User: The target is mammalian Profilin-4.

Target sequence: MSHLQNLLLDTLLGTKHVDSAALIKLQEKTLCVTSPGFSVMPSDVRTLLNGFAKNPLLTRREGLYFKEKDYKCVRADDYSLYAKNENTGVVVVKTNMYLVVATYTAGMYPSVCVEATEKLGEYLRKKGN

Starting minibinder sequence: NNLSPEEREEARREREIFNEGFGRAVRAAQRLARKSKDPEGKEMVSEFGAEFKASLERALAAQ

In silico complex, binder last:
């Protein structure tokens, strides 16, 4: 049930370099589960989904308006979207069924957040998700 | 390698931070698995924790 997905997000938070995390269900285009205190609005969900629906070069050029901040896209391809604004960042990894979303903030190392998020994506893909 | 001394020290520090963070995550996953009464939850957290452990082992071997 959804508590299983919460356990996976708690493991990301356990790195201490993930500030917040969420899963978005691709087919329903809805927020599935979030870490505590992570407020993701329906417009934010649409923004992240559209970031993968567009040509990656267009996504890199336009950046990402997420949670009322403009993030500069530093990577975009069919499976990954990394964007940052100063010391905060958003890491999104696409699987067959989900977008895995993770954020980091000041004092956190982006490389740890990216690797942890990518590993959750790999795990979900291995499980058929 | 072609890194300056400052770049070498920064890379070493980043590796240390990475290893420490993933070590904490592996331990957290193990604790969550032991506390879980749901067999599916124990398996899922244990399997995901093993992915983190594999990443940590690869990072350590690459040093």
């Amino acid at each position: 049930m959804s508590h299983l997905q919460n356990l996976l997000l708690d493991t990301l938070l356990g790195t201490k370099h993930v500030d917040s995390a969420a899963l978005i269900k691709l087919q329903e285009k809805t927020l599935c589960v979030t870490s505590p205190g992570f407020s993701v609005m329906p417009s934010d969900v649409r923004t992240l989904l559209n970031g993968f629906a567009k040509n990656p070069l267009l996504t890199r050029r336009e950046g990402l308006y997420f949670k009322e901040k403009d993030y500069k896209c530093v990577r975009a391809d069919d499976y990954s979207l990394y964007a940052k604004n100063e010391n905060t960042g958003v890491v999104v990894v696409k699987t067959n069924m989900y977008l895995v979303v993770a954020t980091y903030t000041a004092g956190m190392y982006p490389s740890v957040c990216v690797e942890a998020t990518e590993k959750l994506g790999e795990y979900l893909r291995k499980k058929g998700n | 390698n072609n890194l300056s001394p400052e770049e070498r020290e920064e890379a070493r520090r980043e590796r240390e931070i990475f290893n420490e963070g993933f070590g904490r995550a592996v331990r957290a996953a193990q604790r969550l698995a032991r506390k879980s009464k749901d067999p599916e939850g124990k398996e899922m957290v244990s399997e995901f924790g093993a992915e983190f452990k594999a990443s940590l082992e690869r990072a350590l071997a690459a040093q």

Expert: All structures and binding effects discussed here are computed predictions, and none is measured.

User: The first step is E47L, in the binder's second helix. What does the glutamate touch, and how does leucine fare?

Expert: Glu47 lies against the target's Tyr123, hydrogen-bonds to it and forms a salt bridge with its Lys127. The edit is predicted to diminish binding, so the start remains the working design. The variant cannot be placed reliably on the target, but leucine can form neither polar interaction, which probably accounts for the loss.

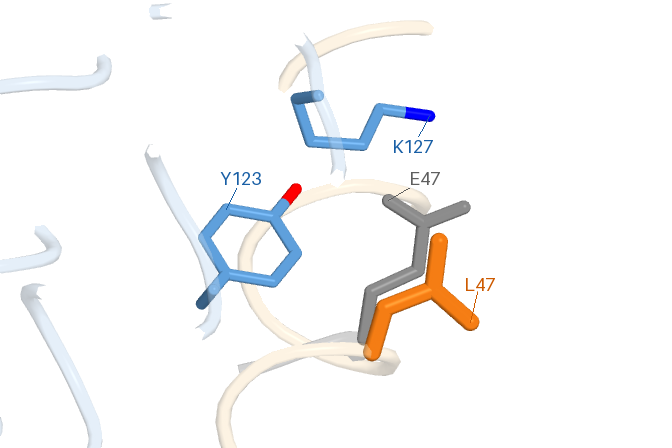
E47L beside the target's Tyr123 and Lys127, with the old side chain gray, the new one orange and target residues blue. Each close-up shows one of several predicted models, with close polar atoms joined by dashes; the text counts only contacts that most of the models share.

User: What about G21L, in the first helix?

Expert: Gly21 only grazes the target's Gly14 and Thr15. The leucine variant is a poorer predicted binder and is set aside. Its position on the target is uncertain, though a bulky side chain may keep the helix from approaching as closely as glycine allows.

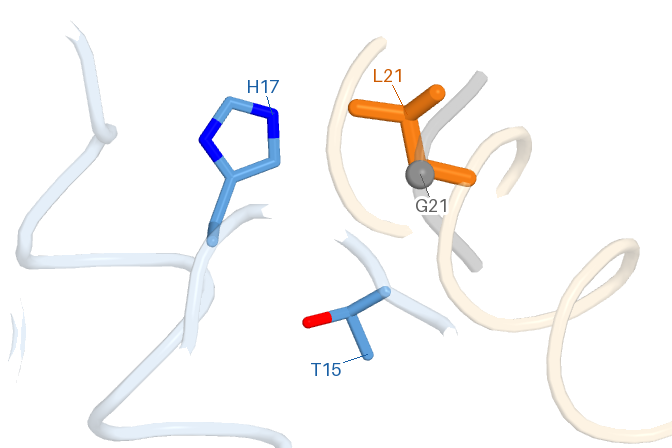
G21L with the target's Thr15 and His17.

User: How does F52Q do in the second helix?

Expert: Phe52 rests against the target's Thr11, Ala116 and Lys119. The edit is computed to be unfavorable and is dropped. No dependable arrangement of the complex emerges. A polar amide plausibly suits this patch of methyl groups and lysine carbons less well than a hydrophobic side chain.

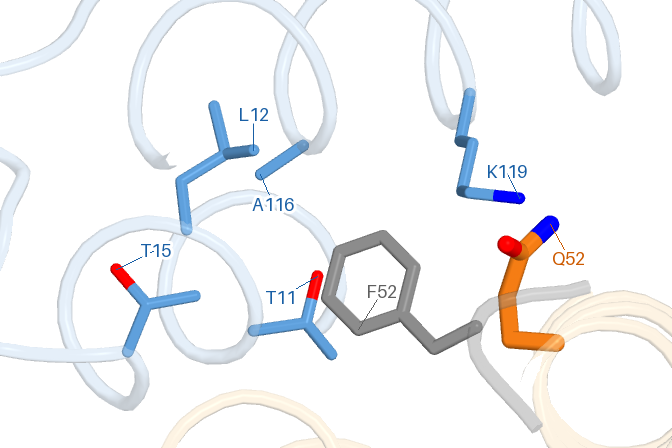
F52Q among the target's Thr11, Leu12, Thr15, Ala116 and Lys119.

User: Back at binder position 47, what does E47F do?

Expert: Glu47 still has its hydrogen bond to the target's Tyr123 and its salt bridge to Lys127. Phenylalanine is predicted to diminish binding, so glutamate stays. The new contacts are unresolved, but with both an aliphatic and an aromatic replacement falling short, the polar interactions seem to be what counts.

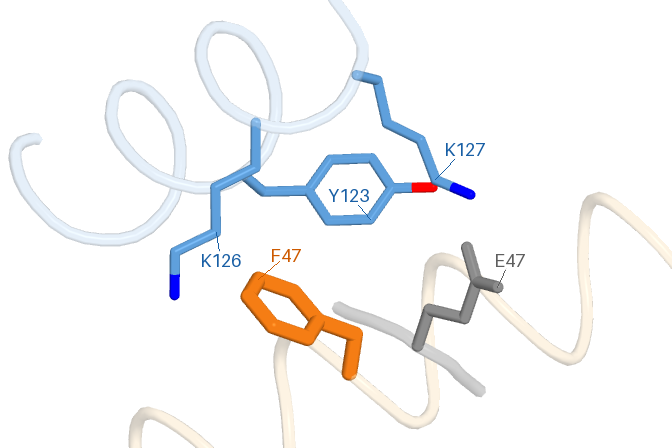
E47F near the target's Tyr123, Lys126 and Lys127.

User: The next step is F22M, in the first helix.

Expert: Phe22 sits against the target's Val112 and Glu115. Methionine is predicted to boost binding greatly, and F22M enters the working design. Met22 touches the same residues, so the contacts alone do not explain the gain. A slender, flexible chain may settle against this target helix more easily than a rigid ring.

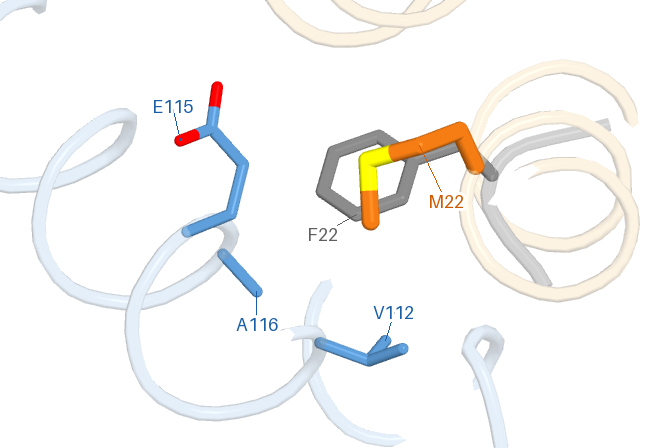
F22M with the target's Val112, Glu115 and Ala116.

User: With Met22 in the binder, what comes of M44L?

Expert: Met44, in the second helix, meets the target's Leu4 and Leu8. Predicted binding is about the same with leucine, and the working design keeps methionine. Leu44 retains those partners and adds the target's Tyr123, while the binder's Leu32 reaches target Leu7. Either hydrophobic side chain appears adequate on this nonpolar patch.

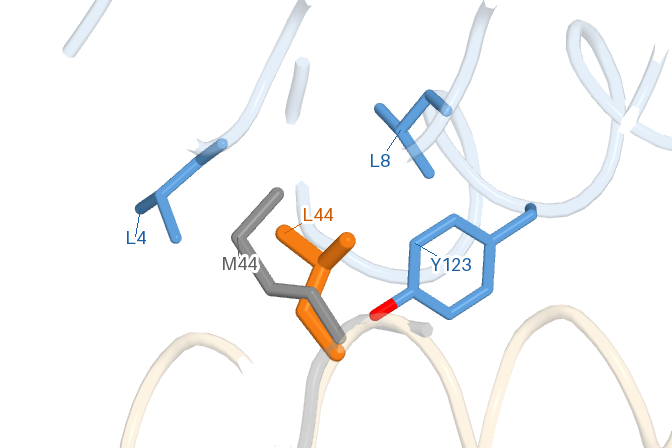
M44L beside the target's Leu4, Leu8 and Tyr123.

User: And D38S, in the loop between the binder's helices?

Expert: Asp38 has only glancing contact with the target's Leu4. The edit is computed to be unfavorable and is not kept. Ser38 gains a hydrogen bond to the target's His3, so the contacts leave the loss unexplained.

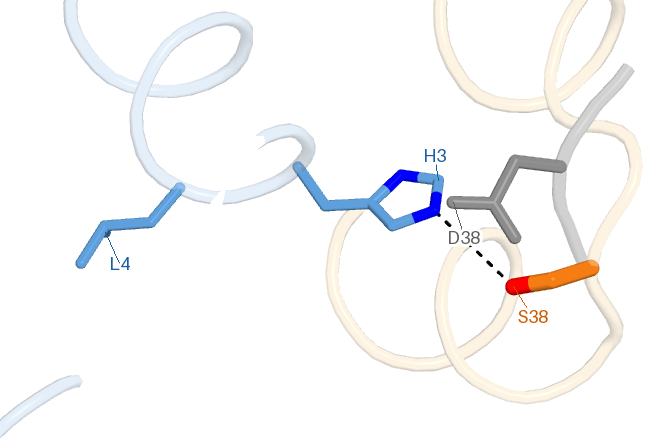
D38S with the target's His3 and Leu4.

User: What happens with S55N, in the second helix?

Expert: Ser55 touches the target's Glu115 and hydrogen-bonds to it. The variant is a poorer predicted binder, so serine stays. Asn55 leans on the target's Lys119 instead. Elsewhere, binder Leu32 gains target Leu7, and binder Met44 loses target Leu8. The short hydroxyl probably meets the carboxylate at a distance and angle the longer amide cannot match.

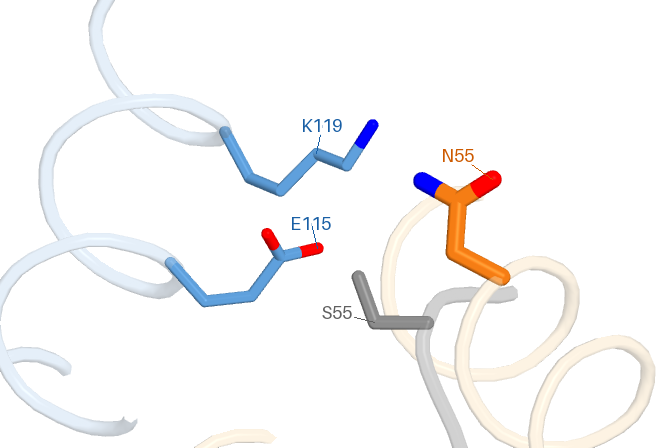
S55N near the target's Glu115 and Lys119.

User: How about A25N, in the first helix?

Expert: Ala25 lightly brushes the target's Thr11, Gly14 and Thr15. Asparagine is predicted to diminish binding sharply and is discarded. There is no trustworthy model of its contacts. Alanine likely occupies a tight space between helices, where a larger polar group would be crowded and cut off from water.

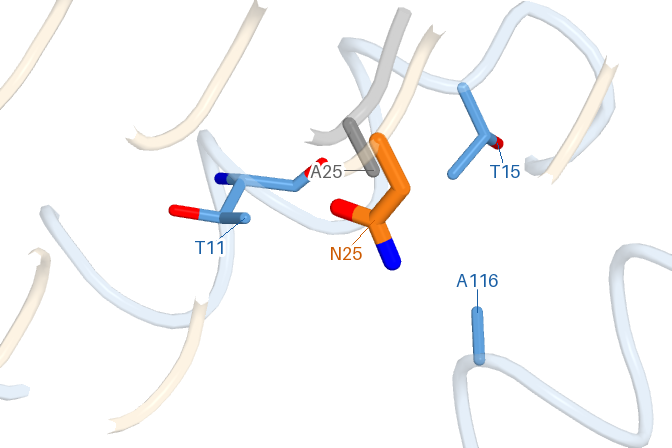
A25N with the target's Thr11, Thr15 and Ala116.

User: What does V45Y do in the second helix?

Expert: Val45 contacts the target's Leu7. The edit is computed to be favorable and joins F22M in the working design. Tyr45 lies along the target's His3, Asn6 and Leu7, hydrogen-bonding to the histidine and asparagine. The binder's Arg24, Ala25 and Ala28 pick up the target's Gly14, Thr11 and Asp10, respectively, while binder Glu40 loses target Leu4 and binder Met44 loses target Leu4 and Leu8. The ring probably covers surface beyond valine's reach, shifting how the binder sits.

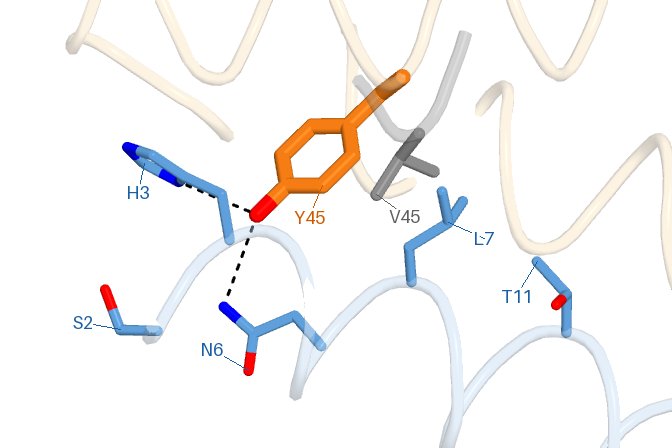
V45Y alongside the target's Ser2, His3, Asn6, Leu7 and Thr11.

User: From there, how does A29L fare?

Expert: Ala29, in the first helix, scarcely reaches the target's Leu7 and Thr11. The leucine variant is a poorer predicted binder and is left behind. Leu29 engages them no more closely. The binder's second helix gains contacts, but its Arg24, Ala25 and Ala28 lose those they just acquired, suggesting that the bulk tilts the first helix away.

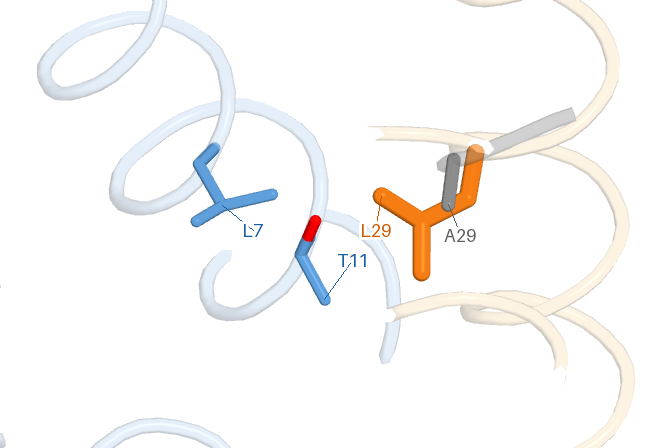
A29L with the target's Leu7 and Thr11.

User: What is the result of F52L?

Expert: Phe52 now touches the target's Ala116 and Lys119. The leucine variant is a better predicted binder and becomes the working design. Leu52 keeps only the lysine contact, but the binder's Phe48 also reaches that lysine, and its Leu32 meets target Leu7. Binder Glu51 lies less snugly on target Lys126 and nears the like-charged Glu122. Given the glutamine result, this site seems to prefer a nonpolar side chain, and a smaller one may let its neighbors settle closer.

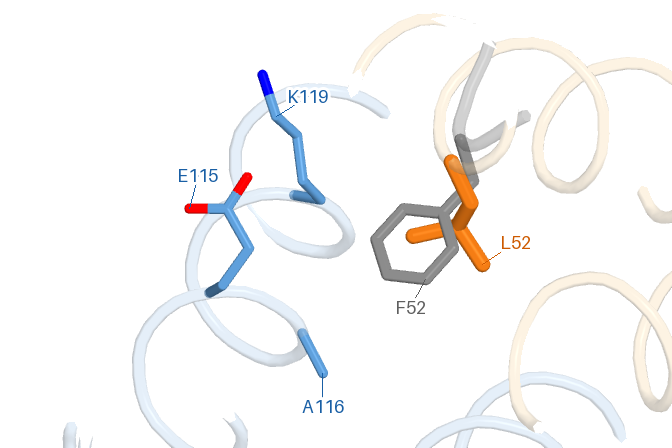
F52L beside the target's Glu115, Ala116 and Lys119.

User: Returning to binder position 21, what about G21N?

Expert: Gly21 now skims the target's Thr15, His17 and Val112. The edit is predicted to diminish binding, and glycine remains. Asn21 presses against the target's Thr15 and His17 and hydrogen-bonds to the histidine, but the binder's Arg24 loses target Lys16. Making room for a side chain may cost more than the new bond returns.

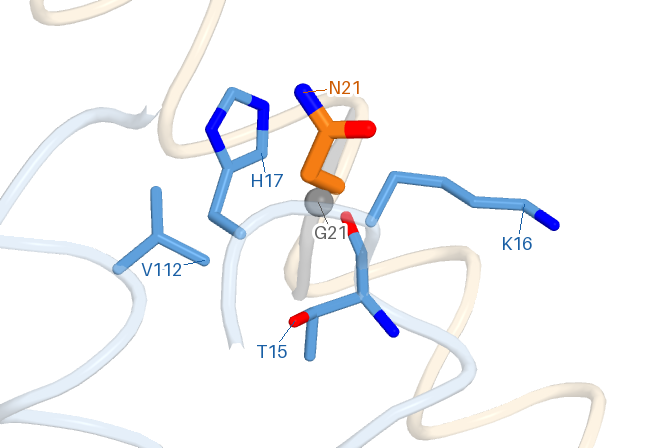
G21N among the target's Thr15, Lys16, His17 and Val112.

User: Y45F removes the tyrosine's hydroxyl. What follows?

Expert: Tyr45 covers the target's His3, Asn6 and Leu7, with hydrogen bonds to His3 and Asn6. The edit is computed to be roughly neutral, and the working design retains tyrosine. Phe45 covers the same residues without those bonds, which suggests that the ring supplies most of the benefit.

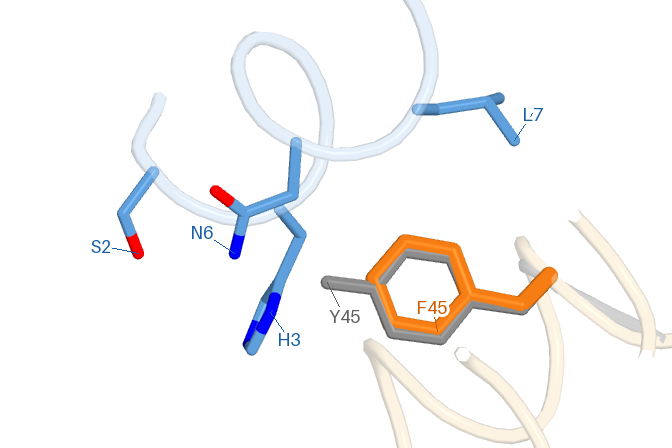
Y45F with the target's Ser2, His3, Asn6 and Leu7.

User: And Y45T, at the same position?

Expert: Tyr45 again starts out spanning the target's His3, Asn6 and Leu7. The threonine variant is a far poorer predicted binder and is rejected. Thr45 makes only faint contact with the target's Leu7, Leu8 and Thr11. The binder's Phe48 gains target Leu8 and Leu12, but its Met22 and Ala28 lose contacts and its Ala25 slips from target Thr11 to Thr15. Like valine, threonine seems too short to stand in for a ring.

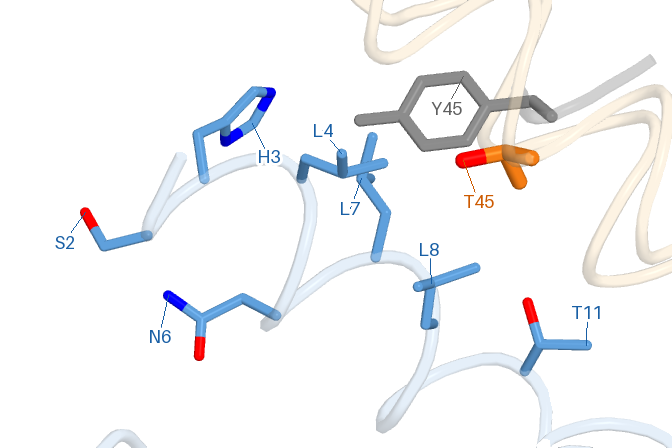
Y45T near target residues including His3, Asn6, Leu7, Leu8 and Thr11.

User: How does G21H compare with the working design?

Expert: Gly21 sits just within reach of the target's Thr15, His17 and Val112. Histidine is computed to be unfavorable and is not adopted. His21 contacts the target's Thr15, Lys16 and His17, while the binder's Arg24 loses that same threonine and lysine. Together with leucine and asparagine, this points to a shortage of room, whatever the side chain's chemistry.

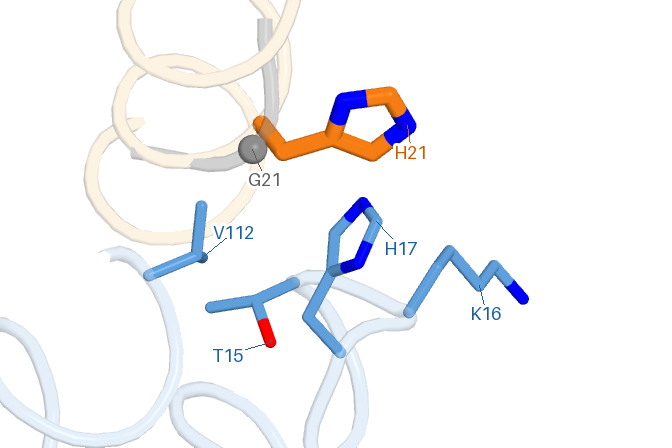
G21H with the target's Thr15, Lys16, His17 and Val112.

User: What does D38S do on the current working design?

Expert: Asp38 now rests against the target's His3 and hydrogen-bonds to it. This time predicted binding is essentially unchanged, and aspartate stays. Ser38 also bonds to the histidine, which may make the swap an even one. The contrast with the earlier step shows that an edit's effect can depend on the rest of the binder.

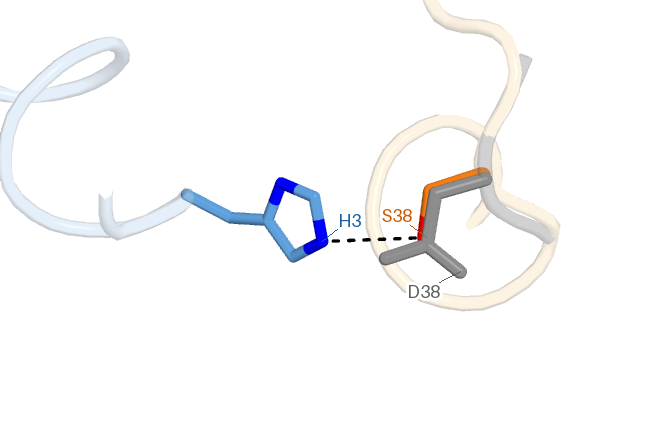
D38S beside the target's His3.

User: M22K puts a charge in the first helix. How does that go?

Expert: Met22 lies against the target's Glu115 and Ala116. The lysine variant is a comparable predicted binder, so methionine is retained. Lys22 touches target Glu115 and forms a salt bridge with it, while, among other shifts, the binder's Ser55 loses its hydrogen bond to that glutamate. These changes may cancel, and lysine shares methionine's flexible, unbranched shape.

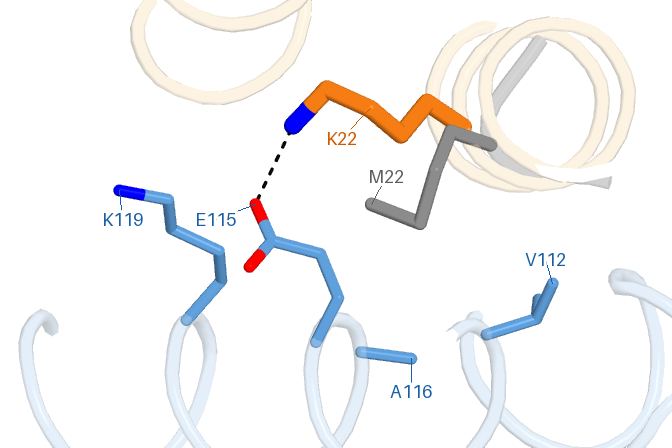
M22K with the target's Val112, Glu115, Ala116 and Lys119.

User: What about F48A, in the second helix?

Expert: Phe48 nestles among the target's Leu7, Thr11, Lys119, Leu120 and Tyr123. The edit is computed to make little difference, and phenylalanine stays. Ala48 still touches target Leu7 and Tyr123. The binder's Met44 gains target Leu4, its Leu52 trades target Lys119 for Thr11, and its Leu32 loses target Leu7. Neighbors may partly compensate, though the contacts do not fully explain why the ring is dispensable.

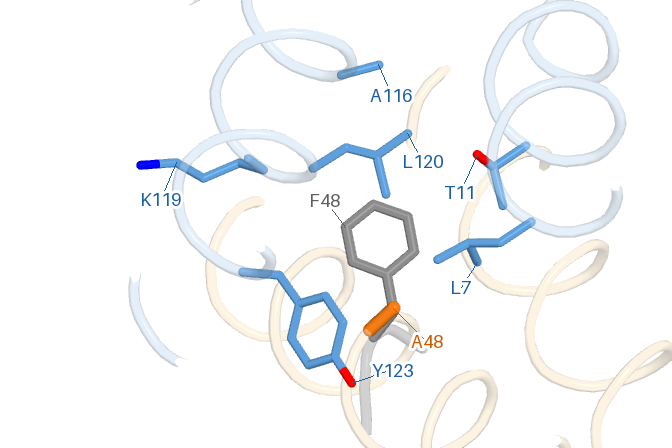
F48A among the target's Leu7, Thr11, Ala116, Lys119, Leu120 and Tyr123.

User: Which design comes out best overall?

Expert: It is the working design carrying F22M+V45Y+F52L, a far better predicted binder than the start, with a confidently modelled interface.

Its sequence: NNLSPEEREEARREREIFNEGMGRAVRAAQRLARKSKDPEGKEMYSEFGAELKASLERALAAQ

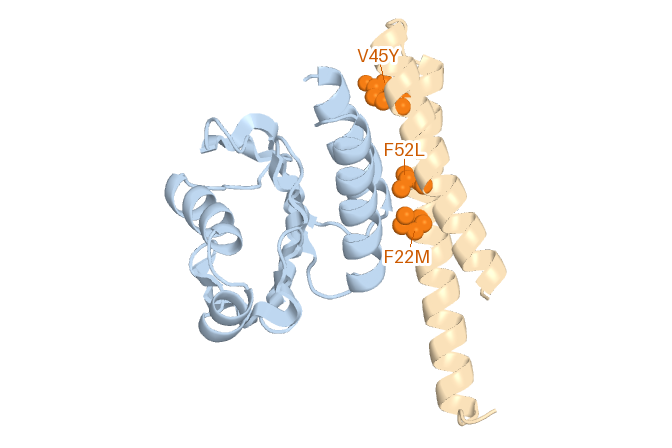
The whole final complex, with the target pale blue, the binder pale orange and side chains that differ from the start as orange spheres.

User: What does this target want from a binder?

Expert: The predictions favor a pair of helices laid against the helices at either end of the target's sequence. At binder position 22, facing target Glu115 and Ala116, they favor a flexible, unbranched side chain such as methionine or lysine. Binder position 45 calls for an aromatic ring across target His3, Asn6 and Leu7, with the hydroxyl optional. At binder position 52, beside target Lys119, leucine is preferred to phenylalanine.

Among polar contacts, they favor keeping binder Glu47 against target Tyr123 and Lys127, and binder Ser55 against target Glu115. The binder's Ile17, Phe18, Arg24 and Leu32 also line the modelled interface, though no edit tests them. There is latitude at binder position 44, which accepts leucine, and at 48, which accepts even alanine.

The predictions disfavor enlarging the binder's Gly21, Ala25 or Ala29, whose light contacts probably mark a close approach with little space to fill. They also weigh against giving the binder a short, branched residue at 45, a hydrophobic one at 47, phenylalanine at 22, glutamine at 52 or asparagine at 55.